# Fitting a minibinder to a FeoA family protein

The surface this binder covers is a patchwork of helix, strand and loop on a FeoA family protein from Sporomusaceae, with hydrophobic side chains lying among charged ones. The 94-residue minibinder meets it mainly with two helices.

Target: MNKPLSQLVPGQAGKVSKITGNSAIQRRMVNMGLAVGTKVEVQKYAPLGDPIEIKLKGFNLSLRKAEAALIVADIAADTDNRRAG

Starting binder: SLEFDLDGFDPDPEYQADYKEGIVAYLVDNLLKGDPRAERLIEVFDDLREIRFRIQMSKSKREKKRLKNRFKDILLENRELIETLIEEVRRRLQ

Folding the sequences together gives this model.
Amino acid sequence: MNKPLSQLVPGQAGKVSKITGNSAIQRRMVNMGLAVGTKVEVQKYAPLGDPIEIKLKGFNLSLRKAEAALIVADIAADTDNRRAG
Amino acid sequence: SLEFDLDGFDPDPEYQADYKEGIVAYLVDNLLKGDPRAERLIEVFDDLREIRFRIQMSKSKREKKRLKNRFKDILLENRELIETLIEEVRRRLQ
């Protein structure tokens, strides 16, 4: 199941399957560690619902909701860590 | 809060506290639509996020120091832009 990161709830994880947008946007996401195949987990939303804090490669990164909407992640059963909590 | 306190705006290249930068970017994007300075500020913050990622991934103390210095240089070069837009956001929230 593939969803934009902006549609995940806190505690959901997935593996980046696609980055949409133009090549400059794609390069920027990769330069921030969001390459295809990267495991990401949504940590929290700011009180106004934007930005979104995610965890990848052992550190946290804030994405604007508009940015998160461009990053599609594959949400497989084995990457759903809500069950661990 | 509704009244974002930016007096303590002091981005740290090692601290993953880009949360304040994310809130500023959100407010700038929403309150200053169409302002070319807003687009420039967001680009500055995007550069800072990339540098933080590189610092986190680096295993070289020399490279980390160079990246931290570049982070601080970018902040210094853009200080007036950042302060101006933060003040404009404050004014619009009143």
């Amino acid at each position: 199941m593939n969803k934009p990161l902006s549609q995940l709830v806190p505690g959901q994880a997935g593996k980046v399957s696609k980055i949409t947008g133009n090549s400059a946007i794609q390069r920027r996401m990769v330069n921030m560690g969001l390459a295809v195949g990267t495991k990401v987990e949504v940590q929290k939303y700011a009180p106004l619902g934007d930005p979104i804090e995610i965890k990848l490669k052992g550190f946290n990164l804030s994405l604007r909701k508009a940015e998160a909407a461009l990053i599609v992640a594959d949400i497989a059963a084995d990457t759903d860590n809500r069950r661990a909590g | 809060s509704l009244e974002f306190d930016l007096d303590g705006f002091d981005p740290d290249p090692e601290y993953q506290a880009d949360y304040k930068e994310g809130i500023v970017a959100y407010l700038v994007d929403n309150l200053l639509k169409g302002d070319p300075r807003a687009e420039r500020l967001i680009e500055v913050f995007d550069d800072l996020r990339e540098i933080r990622f590189r610092i986190q991934m680096s295993k070289s103390k020399r490279e980390k120091k160079r990246l931290k210095n570049r982070f601080k240089d970018i902040l210094l070069e853009n200080r007036e832009l950042i302060e101006t837009l933060i003040e404009e956001v404050r004014r619009r929230l009143q």

All structures and all gains or losses in binding here come from computation, and none has been checked by experiment. Each round alters the best binder so far, called the reference, and is compared with it.

## The two helices and their target contacts

Problem 1. In the binder's second helix, Phe53 lies against target Met32 and Gly33, and Met57 against target Phe59. What follows from valine in place of Phe53 and tryptophan in place of Met57?

Solution. Predicted binding is about the same, so the reference stays. Val53 touches target Met32 and Phe59, while Trp57 spreads over both, plus Gly33 and Lys57. The added ring may compensate for the removed one.

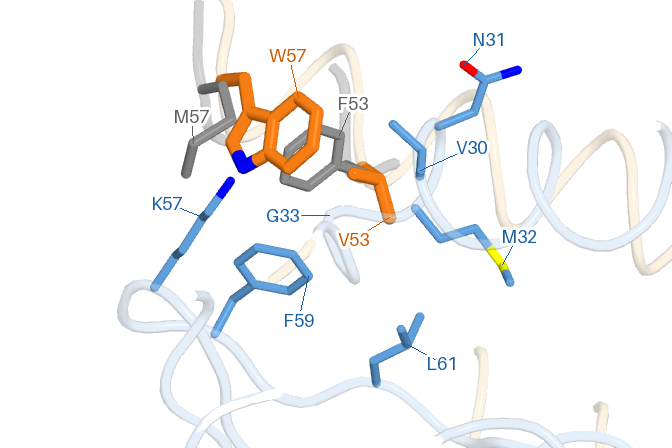
Valine at 53 and tryptophan at 57 near target Met32, Gly33 and Phe59, with old side chains gray, new ones orange and target residues blue. Here and below, any dashes link polar atoms that lie close in one sampled model; only those that persist from model to model count as bonds in the text.

Problem 2. Binder Asp18 hydrogen-bonds to target Ser62, and binder Ile42 grazes target Arg64. What about glutamate in place of Asp18 and asparagine in place of Ile42?

Solution. The pair is computed to be neutral and is set aside. Glu18 preserves the hydrogen bonds and reaches target Leu61, while Asn42 has no lasting contact. Target Arg64 trades its salt bridge from binder Asp46 to Asp29, perhaps an even exchange.

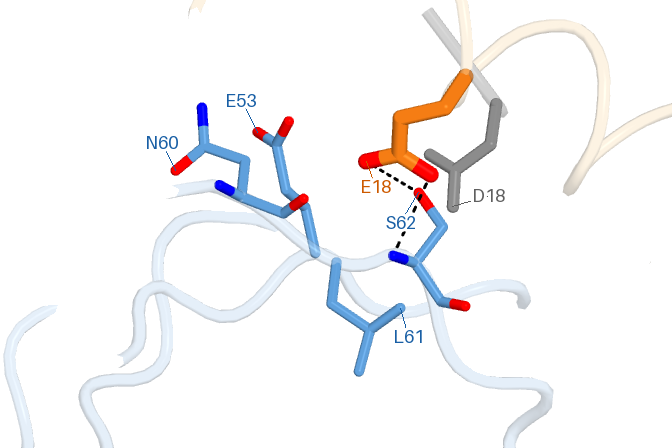
Glutamate at 18 with target Leu61 and Ser62.

Problem 3. Binder Gln56 rests on target Phe59. Does arginine in place of Gln56 matter?

Solution. Little change is predicted, and glutamine stays. Arg56 still meets the ring and hydrogen-bonds to the backbone of target Gly58, a bond that may barely improve on those made with water.

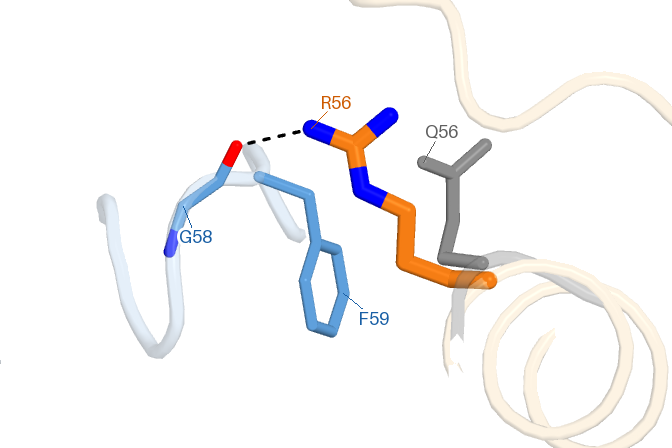
Arginine at 56 with target Gly58 and Phe59.

Problem 4. Binder Tyr26 covers target Leu48 and Asp50, and binder Phe53 covers target Met32 and Gly33. How do glutamine in place of Tyr26 and leucine in place of Phe53 fare?

Solution. A weaker binder is expected, so neither is kept. The binder shifts, with Gln26 touching only target Asp50 and Leu53 meeting target Met32 and Leu61. Losing either ring could have loosened the fit.

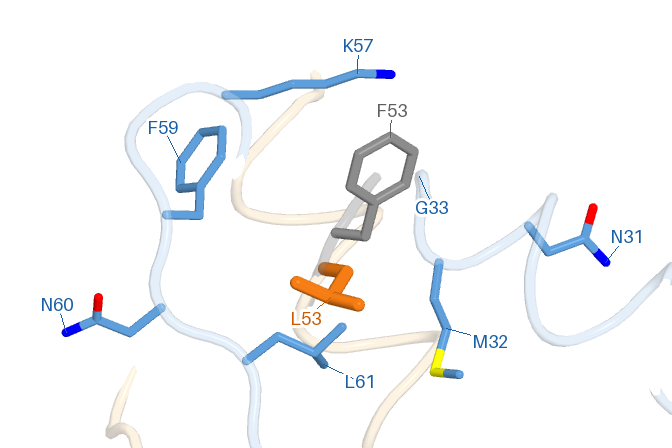
Leucine at 53 with target Met32, Gly33 and Leu61.

Problem 5. Binder Gln16 brushes target Glu53 and Asn60, while binder Asp46 forms salt bridges with target Arg28 and Arg64. What comes of asparagine in place of Gln16 and glutamate in place of Asp46?

Solution. Computed binding hardly moves, and the reference stands. Asn16 remains peripheral, and Glu46 pairs with target Arg28 but not Arg64, suggesting that the latter bridge is dispensable.

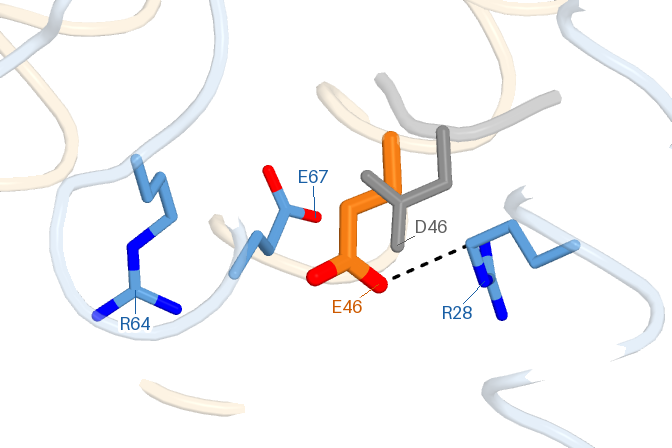
Glutamate at 46 with target Arg28, Arg64 and Glu67.

Problem 6. Binder Glu50 skims target Asn31 and Met32, near Phe53's contact with target Met32 and Gly33. What happens with glutamine in place of Glu50 and leucine in place of Phe53?

Solution. The pair is computed to be strongly unfavorable and is dropped. No reliable complex emerges. Leu53 also featured in round 4, casting suspicion on it, though the lost charge could contribute.

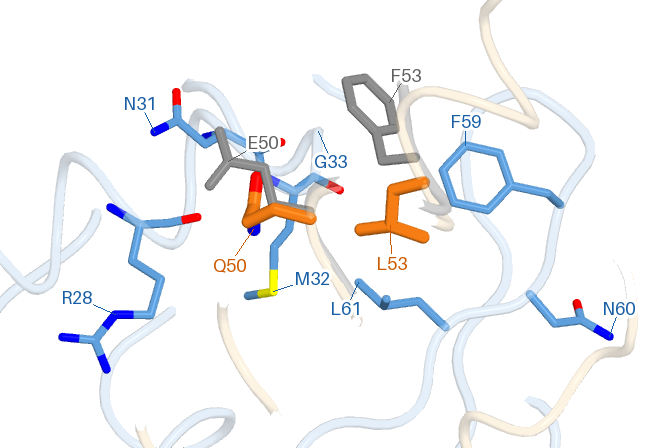
Glutamine at 50 and leucine at 53, overlaid on the earlier pose, with target Asn31, Met32 and Gly33.

## The first helix and the face of the second

Problem 7. Binder Glu21 has no stable target contact, and Ile42 only grazes target Arg64. What is the effect of methionine in place of Glu21 and leucine in place of Ile42?

Solution. This is expected to be a stronger binder, and it becomes the reference. Neither new residue adds a contact, so the cause is unclear. Elsewhere, binder Arg52 and Gln56 gain hydrogen bonds to the target backbone at Asn60 and Lys57, respectively, hinting at an indirect effect.

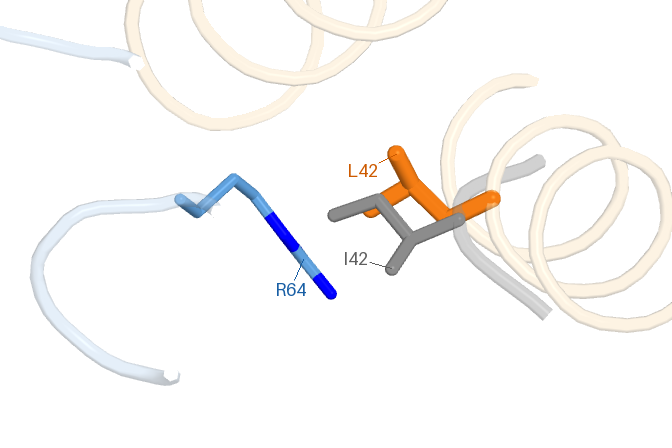
Leucine at 42 with target Arg64.

Problem 8. Binder Tyr19 lies against target Lys44 and Ala46, and binder Ala25 lightly touches target Arg64. What about glutamine in place of Tyr19 and aspartate in place of Ala25?

Solution. A much weaker binder is expected, with no dependable placement, and both are discarded. Glutamine may cover the target's nonpolar atoms poorly, or aspartate may disturb the helix.

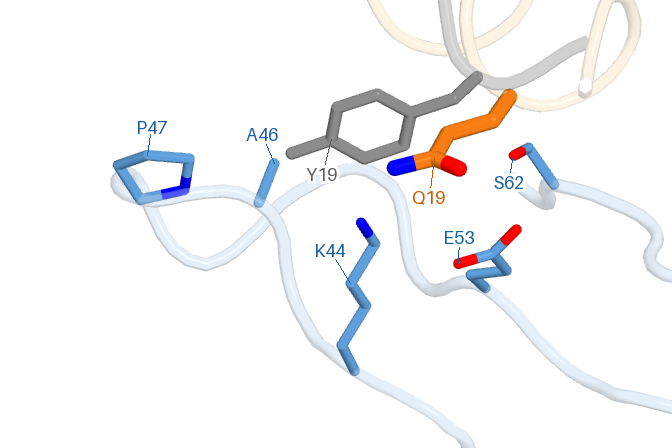
Glutamine at 19, overlaid on the earlier pose, with target Lys44 and Ala46.

Problem 9. Binder Asp29 just reaches target Arg64. Binder Arg49 lies on target Met32 and Leu61, hydrogen-bonds to the Ser62 backbone and pairs with Glu67. How do methionine in place of Asp29 and phenylalanine in place of Arg49 fare?

Solution. They are computed to be highly unfavorable and are not kept. The binder's position becomes uncertain. Phenylalanine can supply neither arginine's hydrogen bond nor its salt bridge, a likely cause, although Met29 may share the blame.

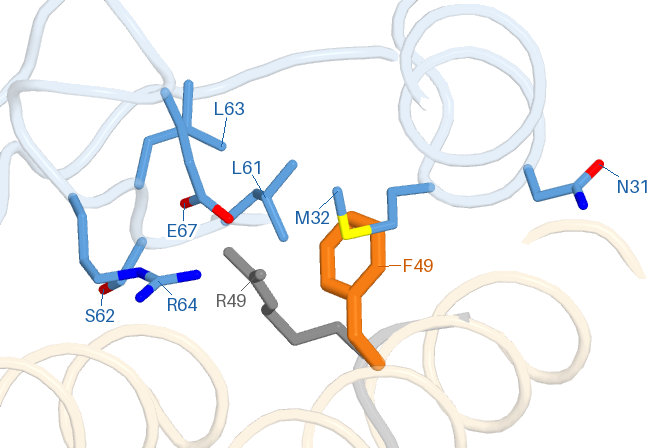
Phenylalanine at 49, overlaid on the earlier pose, with target Met32, Ser62 and Glu67.

Problem 10. Binder Tyr19 meets target Lys44 and Ala46, and binder Met57 now touches target Lys57. What follows from lysine in place of Tyr19 and tryptophan in place of Met57?

Solution. Far weaker binding is expected, without a convincing complex, so the reference holds. Trp57 was tolerated alongside Val53, making Lys19 the likelier cause: it removes a ring and brings positive charge near target Lys44.

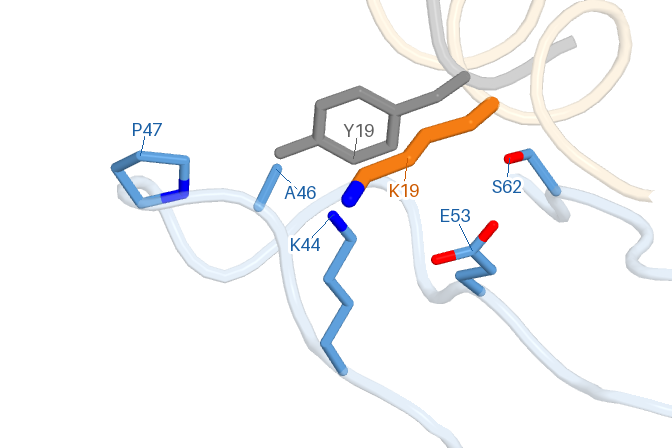
Lysine at 19, overlaid on the earlier pose, with target Lys44 and Ala46.

Problem 11. Binder Tyr26 touches target Asp50, while binder Arg52 rests on target Phe59 and hydrogen-bonds to the Asn60 backbone. What about tryptophan in place of Tyr26 and histidine in place of Arg52?

Solution. The combination is computed to be unfavorable and is left behind. Trp26 adds contact with target Leu48 and a hydrogen bond to Asp50, but the shorter His52 loses the backbone bond, which may outweigh those gains.

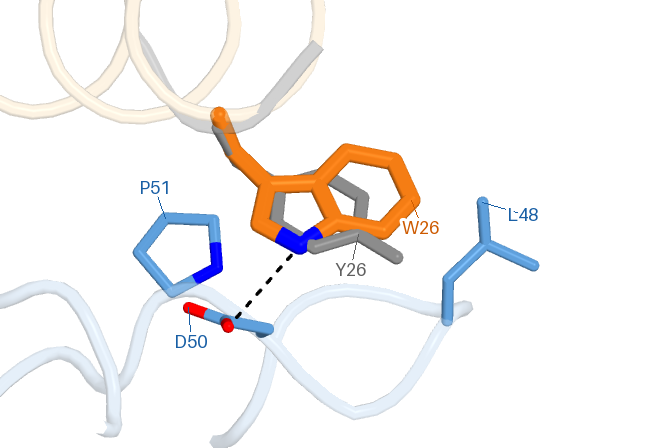
Tryptophan at 26 with target Leu48, Asp50 and Pro51.

## The second helix and its neighbors

Problem 12. Binder Arg49 links target Met32, Leu61, Ser62 and Glu67, and binder Phe53 now spans target Asn31, Met32, Gly33, Lys57 and Phe59. What comes of glutamate in place of Arg49 and methionine in place of Phe53?

Solution. Both are dropped, since a far weaker binder is expected and no trustworthy arrangement appears. Glu49 could repel target Glu67, and methionine lacks phenylalanine's flat surface.

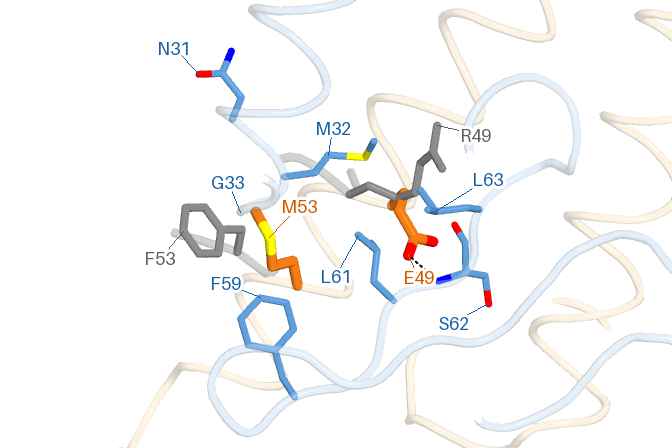
Glutamate at 49 and methionine at 53 with target Met32, Phe59 and Leu61.

Problem 13. Binder Ala25 skims target Arg64, and binder Arg49 makes its polar links to target Ser62 and Glu67. What happens with glycine in place of Ala25 and methionine in place of Arg49?

Solution. Again the pair is computed to be very unfavorable, yields no reliable complex and is discarded. A long nonpolar chain at 49 may be insufficient without arginine's charged tip, though glycine could also destabilize the first helix.

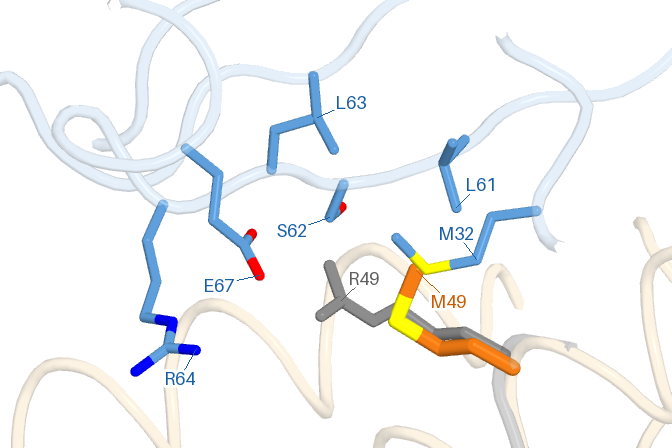
Methionine at 49, overlaid on the earlier pose, with target Leu61, Ser62 and Glu67.

Problem 14. Binder Phe53 spans the target's Met32–Phe59 patch, and binder Gln56 touches target Phe59 and hydrogen-bonds to the Lys57 backbone. How does leucine in place of both Phe53 and Gln56 fare?

Solution. Expected binding is much weaker, so the reference stays. Leu53 retains only target Met32 and Phe59, and Leu56 keeps Phe59 but cannot make the hydrogen bond. Hydrophobicity alone seems insufficient here.

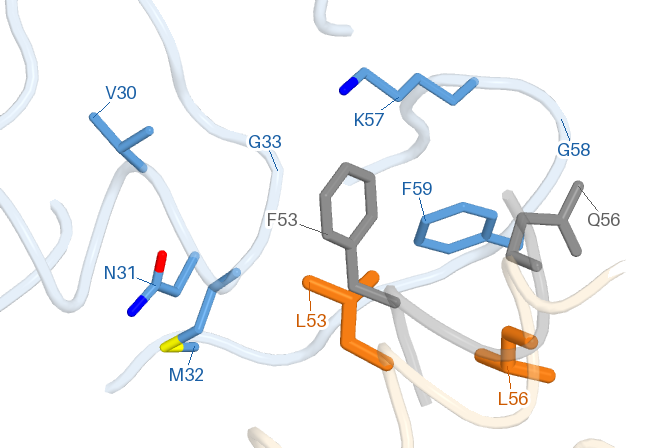
Leucines at 53 and 56 with target Met32, Lys57 and Phe59.

Problem 15. Binder Asp18 touches target Leu61 and hydrogen-bonds to Ser62, while binder Phe53 covers the Met32–Phe59 patch. What about glutamate in place of Asp18 and tryptophan in place of Phe53?

Solution. These are computed to be unfavorable and are not adopted. Glu18 loses the hydrogen bonds. Trp53 bonds to the backbone of target Met32 and reaches Leu56 and Leu61, but leaves Asn31, Gly33 and Lys57. Since Glu18 was tolerated in round 2, the bulkier ring may be unsettling the fit.

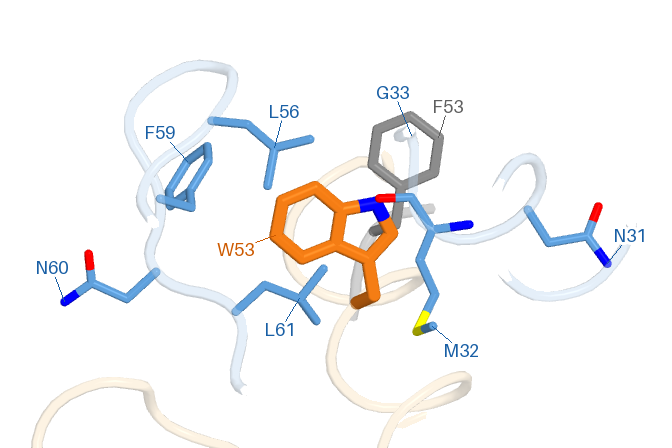
Tryptophan at 53 with target Met32, Leu56, Phe59 and Leu61.

Problem 16. Binder Tyr26 touches target Asp50, and binder Arg52 engages target Phe59 and Asn60. What follows from asparagine in place of Tyr26 and isoleucine in place of Arg52?

Solution. A weaker binder is expected, and the reference is retained. Asn26 still meets target Asp50, but Ile52 loses hold of the target. As in round 11, the missing backbone bond is a plausible cause.

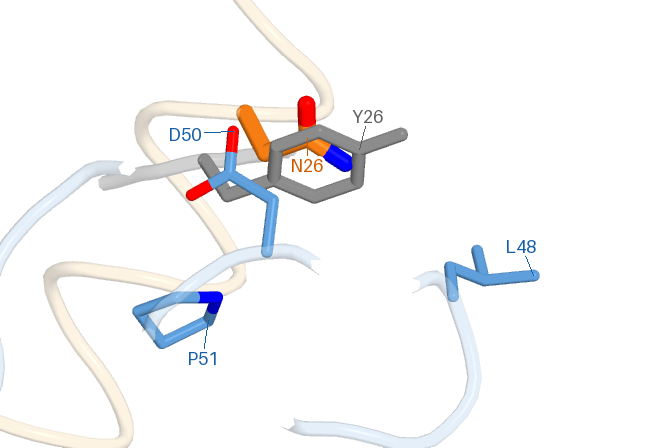
Asparagine at 26 with target Leu48, Asp50 and Pro51.

## Near the target's Arg64 and Lys44

Problem 17. Binder Leu42 makes only glancing contact with target Arg64. What does histidine in place of Leu42 do?

Solution. The substitution is computed to be favorable and enters the reference. His42 lies against target Arg64 and hydrogen-bonds to it, while binder Tyr19 gains a backbone hydrogen bond to target Ser62. A polar ring may reach and complement arginine better than leucine, isoleucine or asparagine.

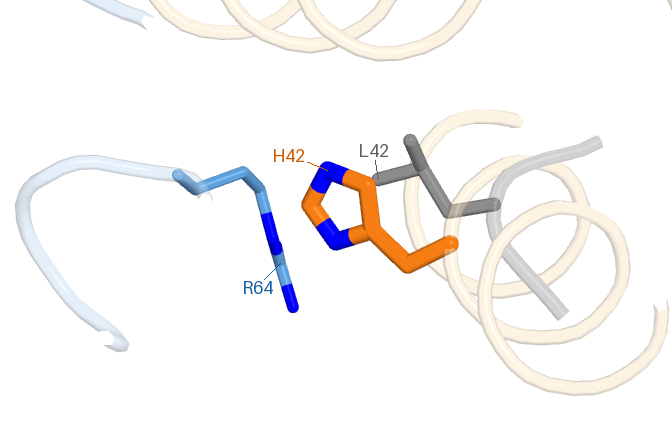
Histidine at 42 with target Arg64.

Problem 18. Binder Gln16 has no lasting target contact, and Tyr19 lies on target Lys44 and Ala46, its backbone bonded to Ser62. What about glutamate in place of Gln16 and phenylalanine in place of Tyr19?

Solution. A stronger binder is expected, and both are carried forward. Glu16 forms a salt bridge with target Lys44, despite nearby target Glu53. Phe19 keeps tyrosine's contacts and also packs against target Pro51, Glu53 and Ser62. Charge pairing, closer packing or both could explain the gain, which comes even as His42 loses its hydrogen bond.

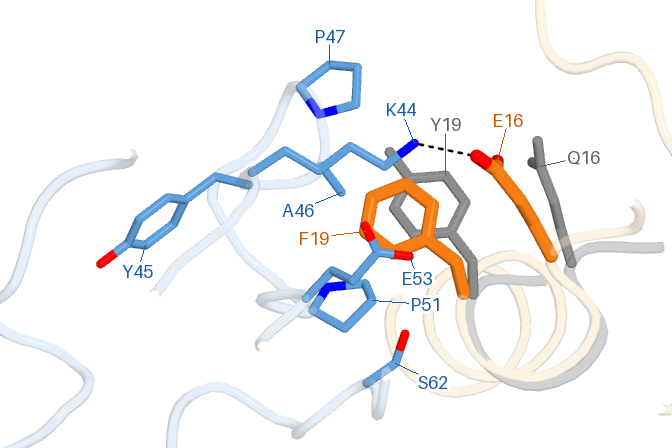
Glutamate at 16 and phenylalanine at 19 with target Lys44, Ala46, Pro51 and Glu53.

## The interface as a whole

The best design carries Glu16, Phe19, Met21 and His42. It is expected to be a much stronger binder than the starting design, and its interface is modelled with confidence.

Final binder: SLEFDLDGFDPDPEYEADFKMGIVAYLVDNLLKGDPRAERLHEVFDDLREIRFRIQMSKSKREKKRLKNRFKDILLENRELIETLIEEVRRRLQ

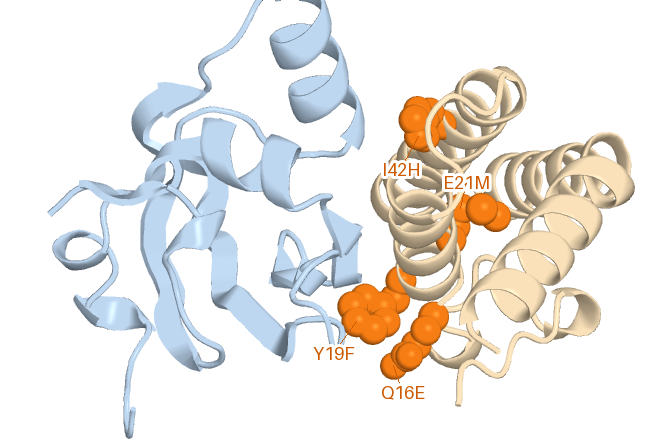
The final complex, with the target pale blue, the binder pale orange and side chains that differ from the start as orange spheres.

The predictions favor phenylalanine at binder position 19, over target Ala46 and Pro51, and at 53, across target Met32 and Phe59. They favor arginine at 49, joining target Ser62 and Glu67, and long hydrogen-bond donors, Arg52 and Gln56, facing the target backbone. Around these, binder Tyr26 covers target Leu48 and Asp50, and acidic residues at 16, 29 and 46 pair with target Lys44, Arg64 and Arg28, respectively. Histidine is preferred at 42, although its hydrogen bond does not persist.

The predictions discourage replacing Arg49, shortening Arg52, putting glutamine or lysine at 19, and resizing Phe53, whose replacement was tolerated only as valine alongside Trp57. These warnings all come from paired substitutions, so each position's share remains an inference.